# Side-chain swaps in an antibody Fv against a bacterial carboxypeptidase regulatory-like domain-containing protein

Target sequence: MSTLLQQAPFFLLLLLFWQSPALGLTLSGVVIDDEETVAGVEIMLTDASNNVVLDSLYTNRKGAFRFSVKPGIFNIGAFKDEYAVNWSRGVAVKDTDISIRIEFTPKAFAEDPLSVSDDCE

Starting Fv, numbered sequentially along each chain: VH: QVQLQQSGPRLVRPSQTLSLTCAISGDSITARSVTWNWIRQSPSRGLEWLGYTLYTGEWDNDYAVSVKSRITVNPDTSRNQFTLQLNSVTPEDTALYYCARRDGRFGFGYWGQGTLVTVSS VL: QSALTQPASVSGSPGQSITISCTGTSSDIGKYNFVSWYQQHPDKAPKVLLYYVNNRASGVSSRFSGSKSGNTASLTISGLQAEDQADYHCSSRADSYPVVFGGGTKLTVL

Structure prediction before any mutation:
């Protein structure tokens, strides 16, 4: 990770020519079960109404995921067989990159698995 | 354009291993947003998901309970292909076998052409 | 694990609308919006029509639409055409499987 602050005059000029107003912001995060990262989690990005799938991917071996998005409000679903379904709803990305932390709960510890569904807002 | 091309024998004797190959063009087997799947179809059971392989920085596999003790799905990055091995086959394994790419946006958007495998003496 | 139940066959005349049902349980369709529909013509691989209940795959006519209520998902084909004659399969994520399929429905265009 290079620091833009060290070489601001020259490096800033190059970055300004690179950036486009149409480029997306970054919505990223990590999936954690009791301090351990969880790989292979299907992460689904939907619109605010949870009717349109905008993108999806699987977490890497560090439990990480990354989406390029336009400003908006999103829902993020996380799914893996051993774990209760997790929804992070109403995630707002306005003018800066956003990073979130998803806490996974094994199904054996979930309070009521039937109360958690894709349809819940 | 993503294309999946299947190959493998059409006749296998009971107790032997069924082995099929799915070659991928237009995409990489290490693509982070998809799974590489085997699905079979028979008149008695319809479409039946068998298993997948997934690249997350390492390979993560998942298999249907009905075949879990006998199945292996093996990726081959150097050839950009993946294989199905189903051990100890019986006539009940007679089916039309498909490989397919699953994407959270599209589901199973790309399918191989299918291979009809008959398990018979 | 849950099998999804579809009618074995449905029929309709050109220009009509038909609906194909896909009934599961609270452990699959009732819980997940990972519901997809596939069209399969004779001797061909399935082709995805809809995913995530009502999202149309690229190139799929707006005549195809989907919905779900409770444990039942539905595919509706409006303005029925001769080329719609095919088998139709539903699928869903389930608690124990990344995907389970319905038994399939043969649509006959009269």
């Amino acid at each position: 990770m290079s620091t833009l602050l060290q070489q601001a005059p020259f490096f800033l000029l190059l970055l300004l020519f690179w950036q486009s107003p149409a480029l997306g912001l970054t919505l990223s995060g990590v999936v954690i079960d009791d301090e351990e990262t969880v790989a292979g989690v299907e992460i689904m990005l939907t619109d605010a109404s949870n009717n349109v799938v905008l993108d999806s991917l699987y977490t890497n071996r560090k439990g990480a995921f990354r989406f390029s998005v336009k400003p908006g409000i999103f829902n993020i679903g996380a799914f893996k067989d051993e774990y209760a379904v997790n929804w992070s709803r109403g995630v707002a990305v306005k003018d800066t990159d956003i990073s979130i932390r998803i806490e996974f709960t094994p199904k054996a510890f979930a309070e009521d698995p039937l109360s958690v569904s894709d349809d819940c807002e | 354009q993503v294309q999946l091309q299947q190959s493998g024998p059409r006749l296998v004797r009971p107790s032997q291993t069924l082995s099929l190959t799915c070659a991928i063009s237009g995409d990489s087997i290490t693509a982070r947003s998809v799974t590489w799947n085997w699905i079979r179809q028979s008149p008695s059971r319809g479409l039946e998901w068998l298993g997948y392989t997934l690249y997350t920085g390492e390979w993560d596999n998942d298999y249907a309970v009905s075949v879990k003790s006998r199945i292996t799905v093996n990726p081959d990055t150097s050839r950009n292909q993946f294989t199905l091995q189903l051990n100890s086959v019986t006539p009940e394994d007679t089916a039309l076998y498909y490989c397919a790419r699953r994407d959270g946006r599209f589901g199973f958007g790309y399918w191989g052409q299918g291979t009809l495998v008959t398990v018979s003496s | 694990q849950s099998a999804l139940t579809q009618p074995a066959s449905v029929s309709g005349s050109p220009g009509q609308s038909i609906t194909i049902s896909c009934t599961g349980t609270s452990s699959d369709i009732g819980k997940y919006n990972f519901v997809s529909w596939y069209q399969q013509h004779p001797d061909k691989a399935p082709k995805v029509l809809l995913y995530y209940v009502n999202n149309r795959a690229s190139g799929v006519s707006s005549r195809f639409s989907g919905s779900k209520s409770g444990n039942t998902a539905s595919l509706t084909i409006s303005g029925l055409q001769a080329e719609d004659q095919a088998d139709y399969h539903c699928s869903s994520r389930a608690d124990s499987y990344p995907v389970v399929f319905g038994g399939g429905t043969k649509l006959t265009v009269l």

All structures and binding effects described here were computed, not measured.

## VL p.Asn33Gln

The first mutant, VL p.Asn33Gln, was strongly disfavored by the calculation. In CDR-L1, Asn33 had rested against target Asp118 and formed a backbone hydrogen bond with it. Glutamine carries the same amide one carbon farther out, which may have spoiled a close fit, but the mutant yielded no reliable model to show this.

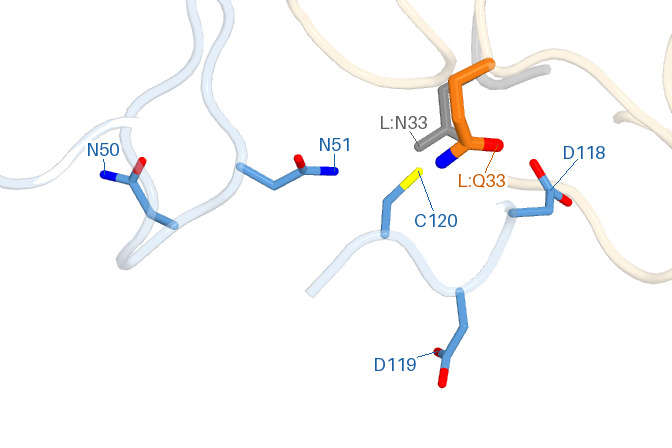
VL p.Asn33Gln, with the old side chain in gray, the new one in orange, and target Asn50, Asn51, Asp118, Asp119 and Cys120 in blue. These views use one predicted model apiece and draw its polar contacts as dashes; only those that persist from model to model count as bonds in the text.

## VH p.Val34Ile

The CDR-H1 swap VH p.Val34Ile was predicted to impair binding severely. Valine had only grazed target Tyr58, and the isoleucine mutant could not be placed with confidence. So faint a contact did not explain the penalty. The starting Fv remained the parent sequence.

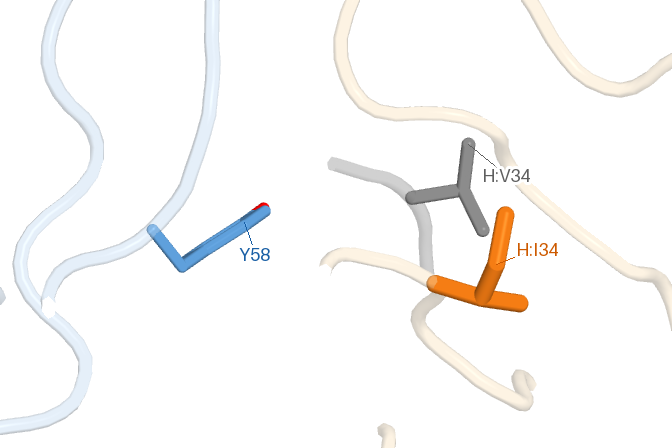
VH p.Val34Ile beside target Tyr58.

## VL p.Tyr97Thr

The calculation favored VL p.Tyr97Thr, and this mutant became the parent sequence. Both residues at this CDR-L3 position merely brushed target Asp81, but elsewhere VH Arg105 gained a salt bridge to target Asp55. The benefit of the smaller side chain was therefore probably indirect.

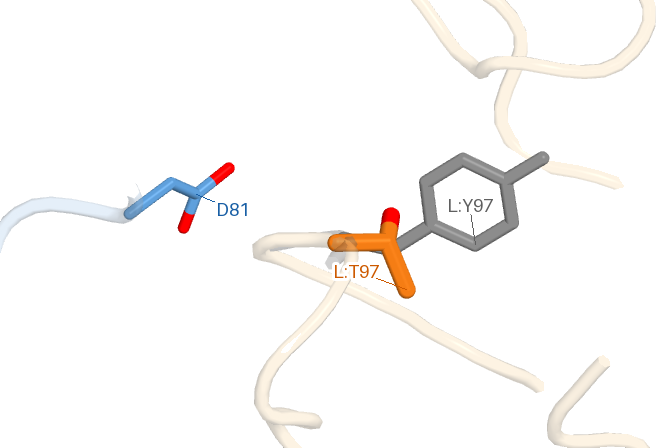
VL p.Tyr97Thr beside target Asp81.

## VH p.Gly57Asp

Predicted binding was essentially unchanged by VH p.Gly57Asp, and the parent sequence was kept. Glycine in CDR-H2 had scarcely reached target Arg61, whereas aspartate lay against it and hydrogen-bonded to its backbone. However, VH Asp60 lost its salt bridge to target Lys80, which may have canceled the gain.

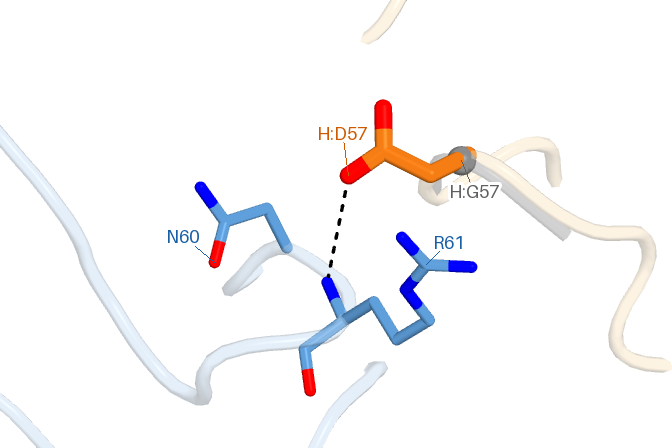
VH p.Gly57Asp with target Asn60 and Arg61.

## VL p.Arg93Ser

VL p.Arg93Ser was predicted to stabilize the complex greatly and was carried forward. Arginine in CDR-L3 had formed salt bridges with target Glu42 and Asp81 and leaned on target Phe79. Serine retained only the Phe79 contact.

Meanwhile, VH Arg105 moved its salt bridge from target Asp55 to Glu42, and VH Thr56 gained contact with target Ala39. VL Tyr32 and Phe34 lost their packing against target Phe79 and Glu42, respectively. One interpretation is that the two arginines had competed for the same acidic side chain, and removing one let the other settle there.

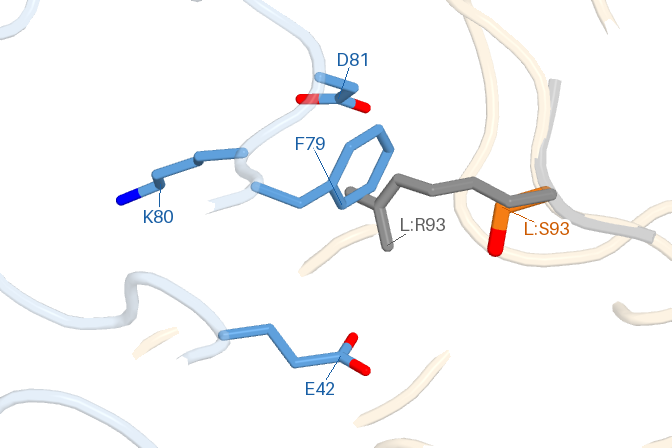
VL p.Arg93Ser with target Glu42, Phe79, Lys80 and Asp81.

## VH p.Val34Tyr + VH p.Asp103Gln + VL p.Ser93Arg

The combination VH p.Val34Tyr + VH p.Asp103Gln + VL p.Ser93Arg was heavily disfavored by the calculation and was dropped. VH Tyr34, like valine, hardly touched target Tyr58. VH Gln103 hydrogen-bonded to target Asp55 and the Ser56 backbone, where aspartate had only skimmed Ser56. The restored VL Arg93 paired with target Asp81 but not Glu42, and VH Thr56 lost contact with target Ala39. New polar bonds were evidently not enough, though no single swap could be blamed.

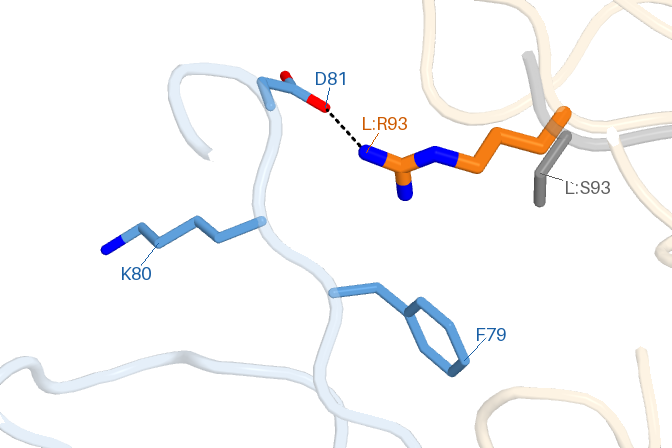
VL p.Ser93Arg with target Phe79, Lys80 and Asp81.

## VL p.Asn55Phe

In CDR-L2, VL p.Asn55Phe was predicted to destabilize the complex sharply, so asparagine stayed. It had hydrogen-bonded to the backbone of target Asn51 and Val53 while resting on Val53. A phenyl ring cannot supply those bonds, a plausible cause of the loss, although no dependable bound structure emerged.

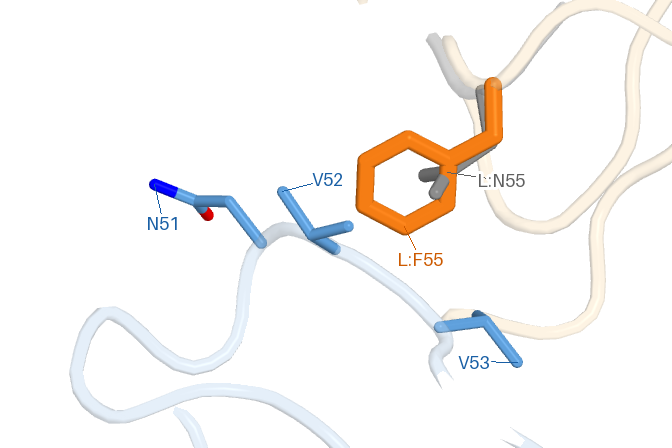
VL p.Asn55Phe laid onto the parent's pose, with target Asn51, Val52 and Val53.

## VH p.Val34Ile in the current parent sequence

Retested in this background, VH p.Val34Ile was again strongly disfavored by the calculation and set aside. Isoleucine touched target Tyr58 as lightly as valine had. VL Phe34 gained packing against target Met44, while VH Thr56 lost it against target Ala39. The extra bulk may have disturbed the antibody's own loop, but the direct contacts offered no explanation.

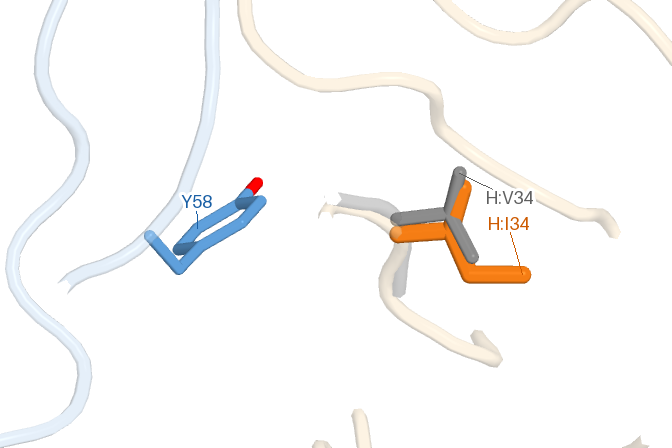
VH p.Val34Ile next to target Tyr58.

## VH p.Gly57Asp + VH p.Arg105Ala + VL p.Ser93Arg

Together, VH p.Gly57Asp + VH p.Arg105Ala + VL p.Ser93Arg were predicted to improve binding, and all three entered the parent sequence. VH Asp57 settled against target Arg61. In CDR-H3, Ala105 gave up arginine's salt bridge and packing with target Glu42, but kept the backbone hydrogen bonds to Glu42 and Ser56 and nestled against target Met44 and Val53.

VL Arg93 now bridged both target Glu42 and Asp81, and VL Tyr32 and Phe34 recovered their earlier packing. Against this, VH Thr56 left target Ala39, and VL Tyr52 lost a bond to the target Asn50 backbone. The pattern suggested that this patch suited an arginine at either VL 93 or VH 105 better than at both, although the individual contributions were not separated.

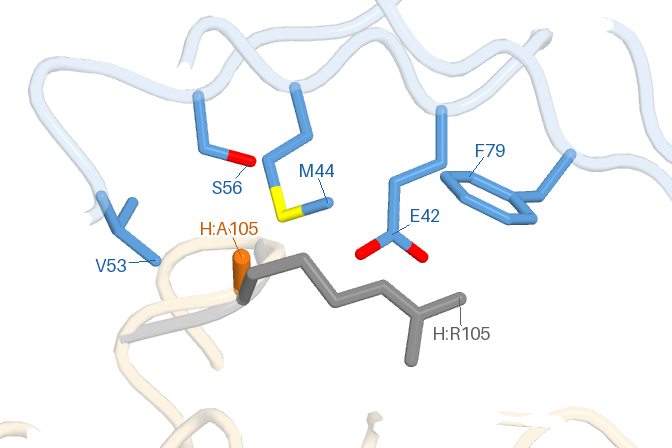
VH p.Arg105Ala with target Glu42, Met44, Val53, Ser56 and Phe79.

## VH p.Asp60Glu

The calculation was indifferent to VH p.Asp60Glu, which was not adopted. Either acid in CDR-H2 formed a salt bridge with target Lys80, whose flexible side chain could presumably accommodate the added length.

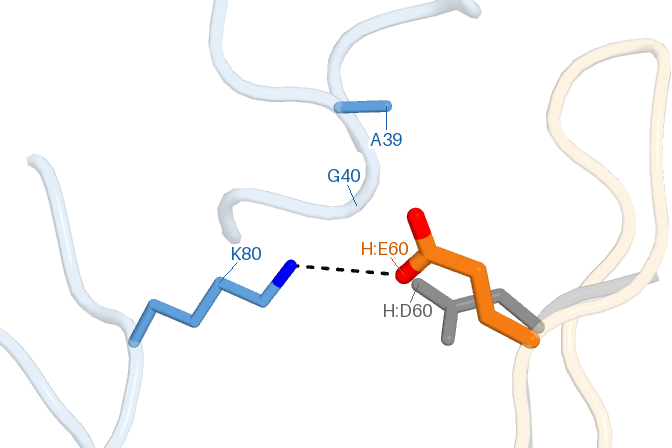
VH p.Asp60Glu with target Ala39, Gly40 and Lys80.

## VL p.Asn55Gln

VL p.Asn55Gln was predicted to impair binding and was not retained. Glutamine kept the hydrogen bond to the target Asn51 backbone, lost the one to Val53, and shifted its packing to Val52. VL Tyr51 also lost contact with target Val53. New contacts from VH Glu58 to target Arg61 and from VL Tyr52 to the target Asn50 backbone did not compensate. As with phenylalanine, the likely lesson was that this stretch of backbone suited a short amide.

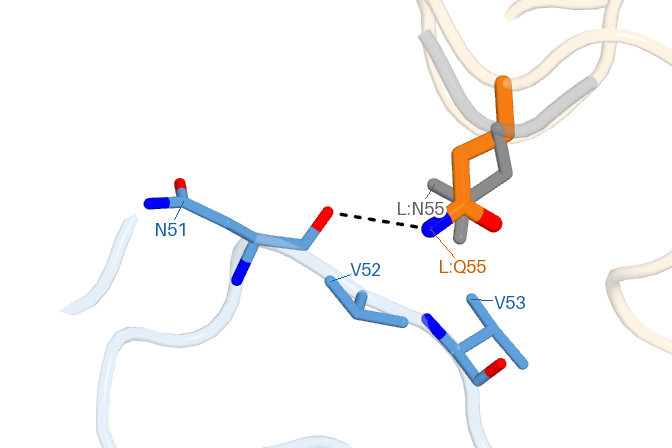
VL p.Asn55Gln with target Asn51, Val52 and Val53.

## VH p.Gly104Val + VH p.Phe106Leu + VL p.Asn33Asp

A large destabilization of the complex was predicted for VH p.Gly104Val + VH p.Phe106Leu + VL p.Asn33Asp, leaving the parent sequence in place. VH Val104 pressed against target Glu42, Ser56, Leu57 and Tyr58, where glycine had made only glancing contact. But VH Leu106 lost phenylalanine's hold on target Val53, Asp55 and Ser56. VL Asp33 no longer engaged target Asp118, possibly through charge repulsion, and VH Ala105 lost its backbone bond to target Glu42. Any of these changes could have contributed.

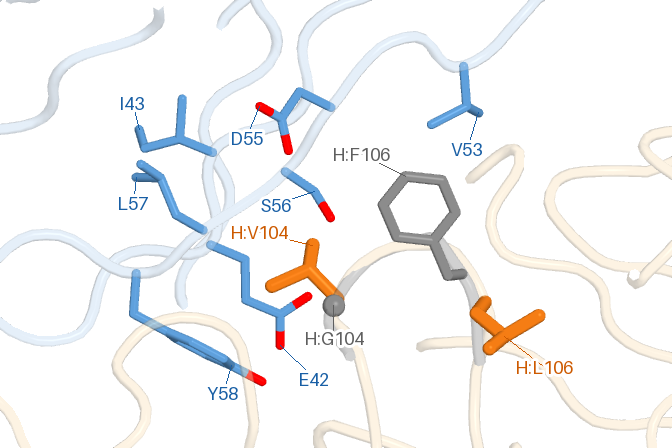
VH p.Gly104Val + VH p.Phe106Leu with target Glu42, Val53, Asp55, Ser56, Leu57 and Tyr58.

## VH p.Thr56Asn + VL p.Asn55Phe + VL p.Ser96Glu

The mutant VH p.Thr56Asn + VL p.Asn55Phe + VL p.Ser96Glu was strongly disfavored by the calculation and discarded, with no trustworthy model of the complex. VH Thr56 had lain against target Asn60 and shared a main-chain hydrogen bond with Arg61. VL Ser96 had grazed target Asp81, which might repel a glutamate. The phenylalanine swap had already fared badly alone in an earlier parent sequence and may have been sufficient here.

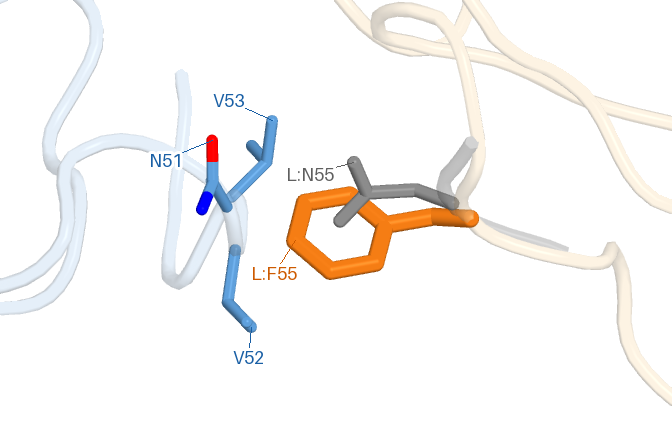
VL p.Asn55Phe superimposed on the parent's pose, with target Asn51, Val52 and Val53.

## VL p.Thr97His

With VL p.Thr97His, the predicted stability of the complex stayed about level, and threonine was kept. Both side chains made only marginal contact with target Asp81, consistent with a peripheral position.

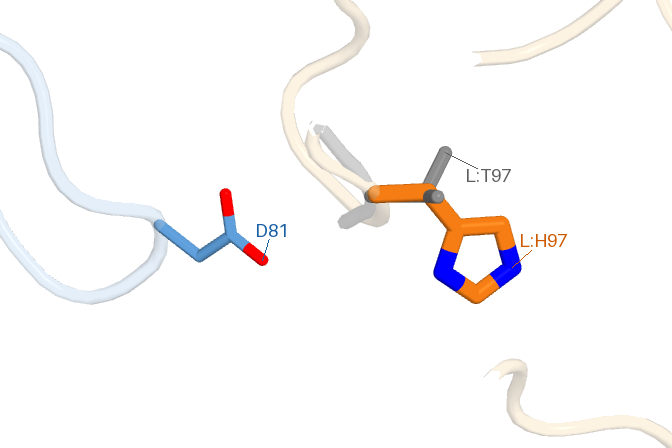
VL p.Thr97His beside target Asp81.

## VH p.Asp103Glu

VH p.Asp103Glu was neither favored nor disfavored by the calculation, so the parent sequence stood. Aspartate had just reached target Ser56, while the longer glutamate brought its negative charge near target Asp55. Any repulsion was apparently small or offset.

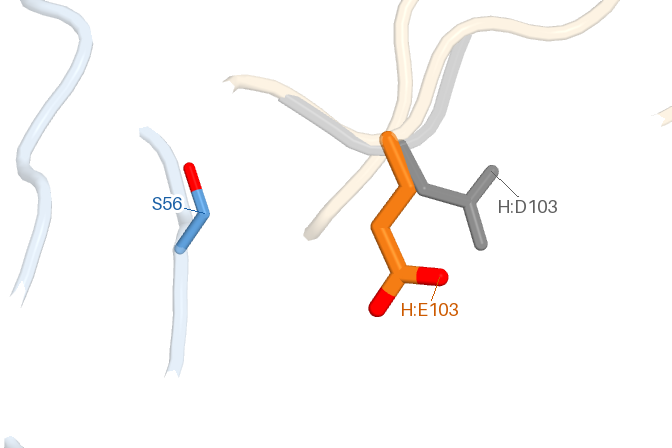
VH p.Asp103Glu beside target Ser56.

## VH p.Arg32Leu + VH p.Ser33Leu + VL p.Arg93Tyr

The swaps VH p.Arg32Leu + VH p.Ser33Leu + VL p.Arg93Tyr were predicted to impair binding greatly and were not kept. VH Arg32 had brushed target Tyr58 and Asn60, and VH Ser33 had sat against target Leu57. Tyrosine could not replace the salt bridges from VL Arg93 to target Glu42 and Asp81. Yet serine had done well without them when VH Arg105 was present, so context or added bulk may have mattered. With no convincing bound model, the cause remained open.

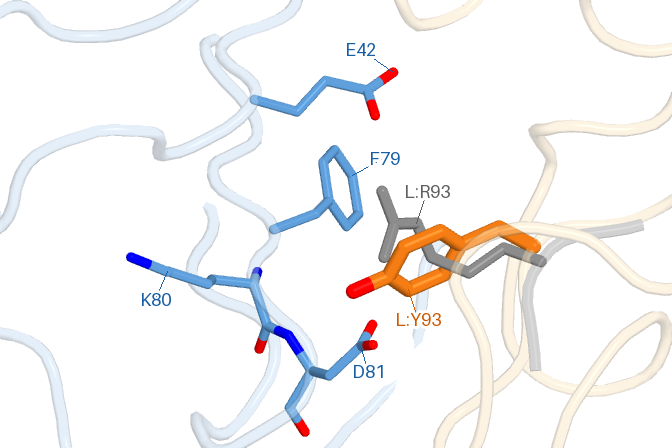
VL p.Arg93Tyr laid onto the parent's pose, with target Glu42, Phe79, Lys80 and Asp81.

## The resulting Fv and the target's preferences

The best design carried VH p.Gly57Asp + VH p.Arg105Ala + VL p.Tyr97Thr. The calculation strongly favored it over the start, and its interface was modeled with confidence.

Final sequence: VH: QVQLQQSGPRLVRPSQTLSLTCAISGDSITARSVTWNWIRQSPSRGLEWLGYTLYTDEWDNDYAVSVKSRITVNPDTSRNQFTLQLNSVTPEDTALYYCARRDGAFGFGYWGQGTLVTVSS VL: QSALTQPASVSGSPGQSITISCTGTSSDIGKYNFVSWYQQHPDKAPKVLLYYVNNRASGVSSRFSGSKSGNTASLTISGLQAEDQADYHCSSRADSTPVVFGGGTKLTVL

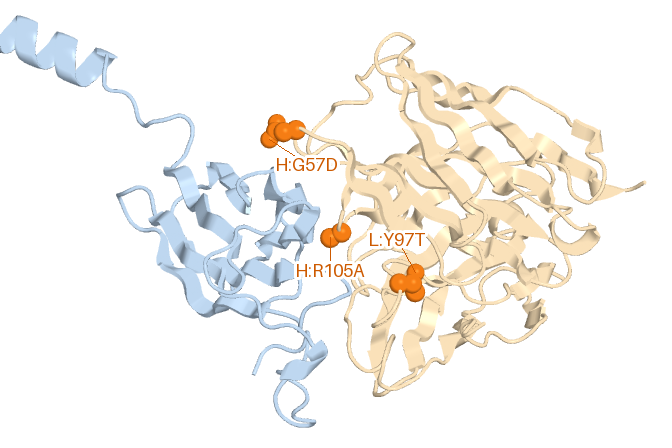
The whole complex, with the target in pale blue, the Fv in pale orange, and side chains that differ from the start as orange spheres.

The predictions favored well-placed positive charge at the target's acidic residues: VH Arg102 and VL Arg93 at Glu42, with Arg93 also reaching Asp81 and a small alanine at VH 105. Acids at VH 60 and VL 95 met target Lys80 and Lys107. Aromatic rings supplied much of the packing, with VL Tyr32 and Phe34 on target Phe79, and VH Phe106, VL Tyr51 and VL Tyr52 around target Val53. Asparagine was preferred at VL 33, against target Asp118, and at VL 55, along the backbone of target Asn51 and Val53.

The calculation tolerated either acid at VH 60 and VH 103, and threonine or histidine at VL 97. It argued against enlarging VH Val34, lengthening either asparagine, putting phenylalanine at VL 55 and, more tentatively, keeping arginines at VH 105 and VL 93 together.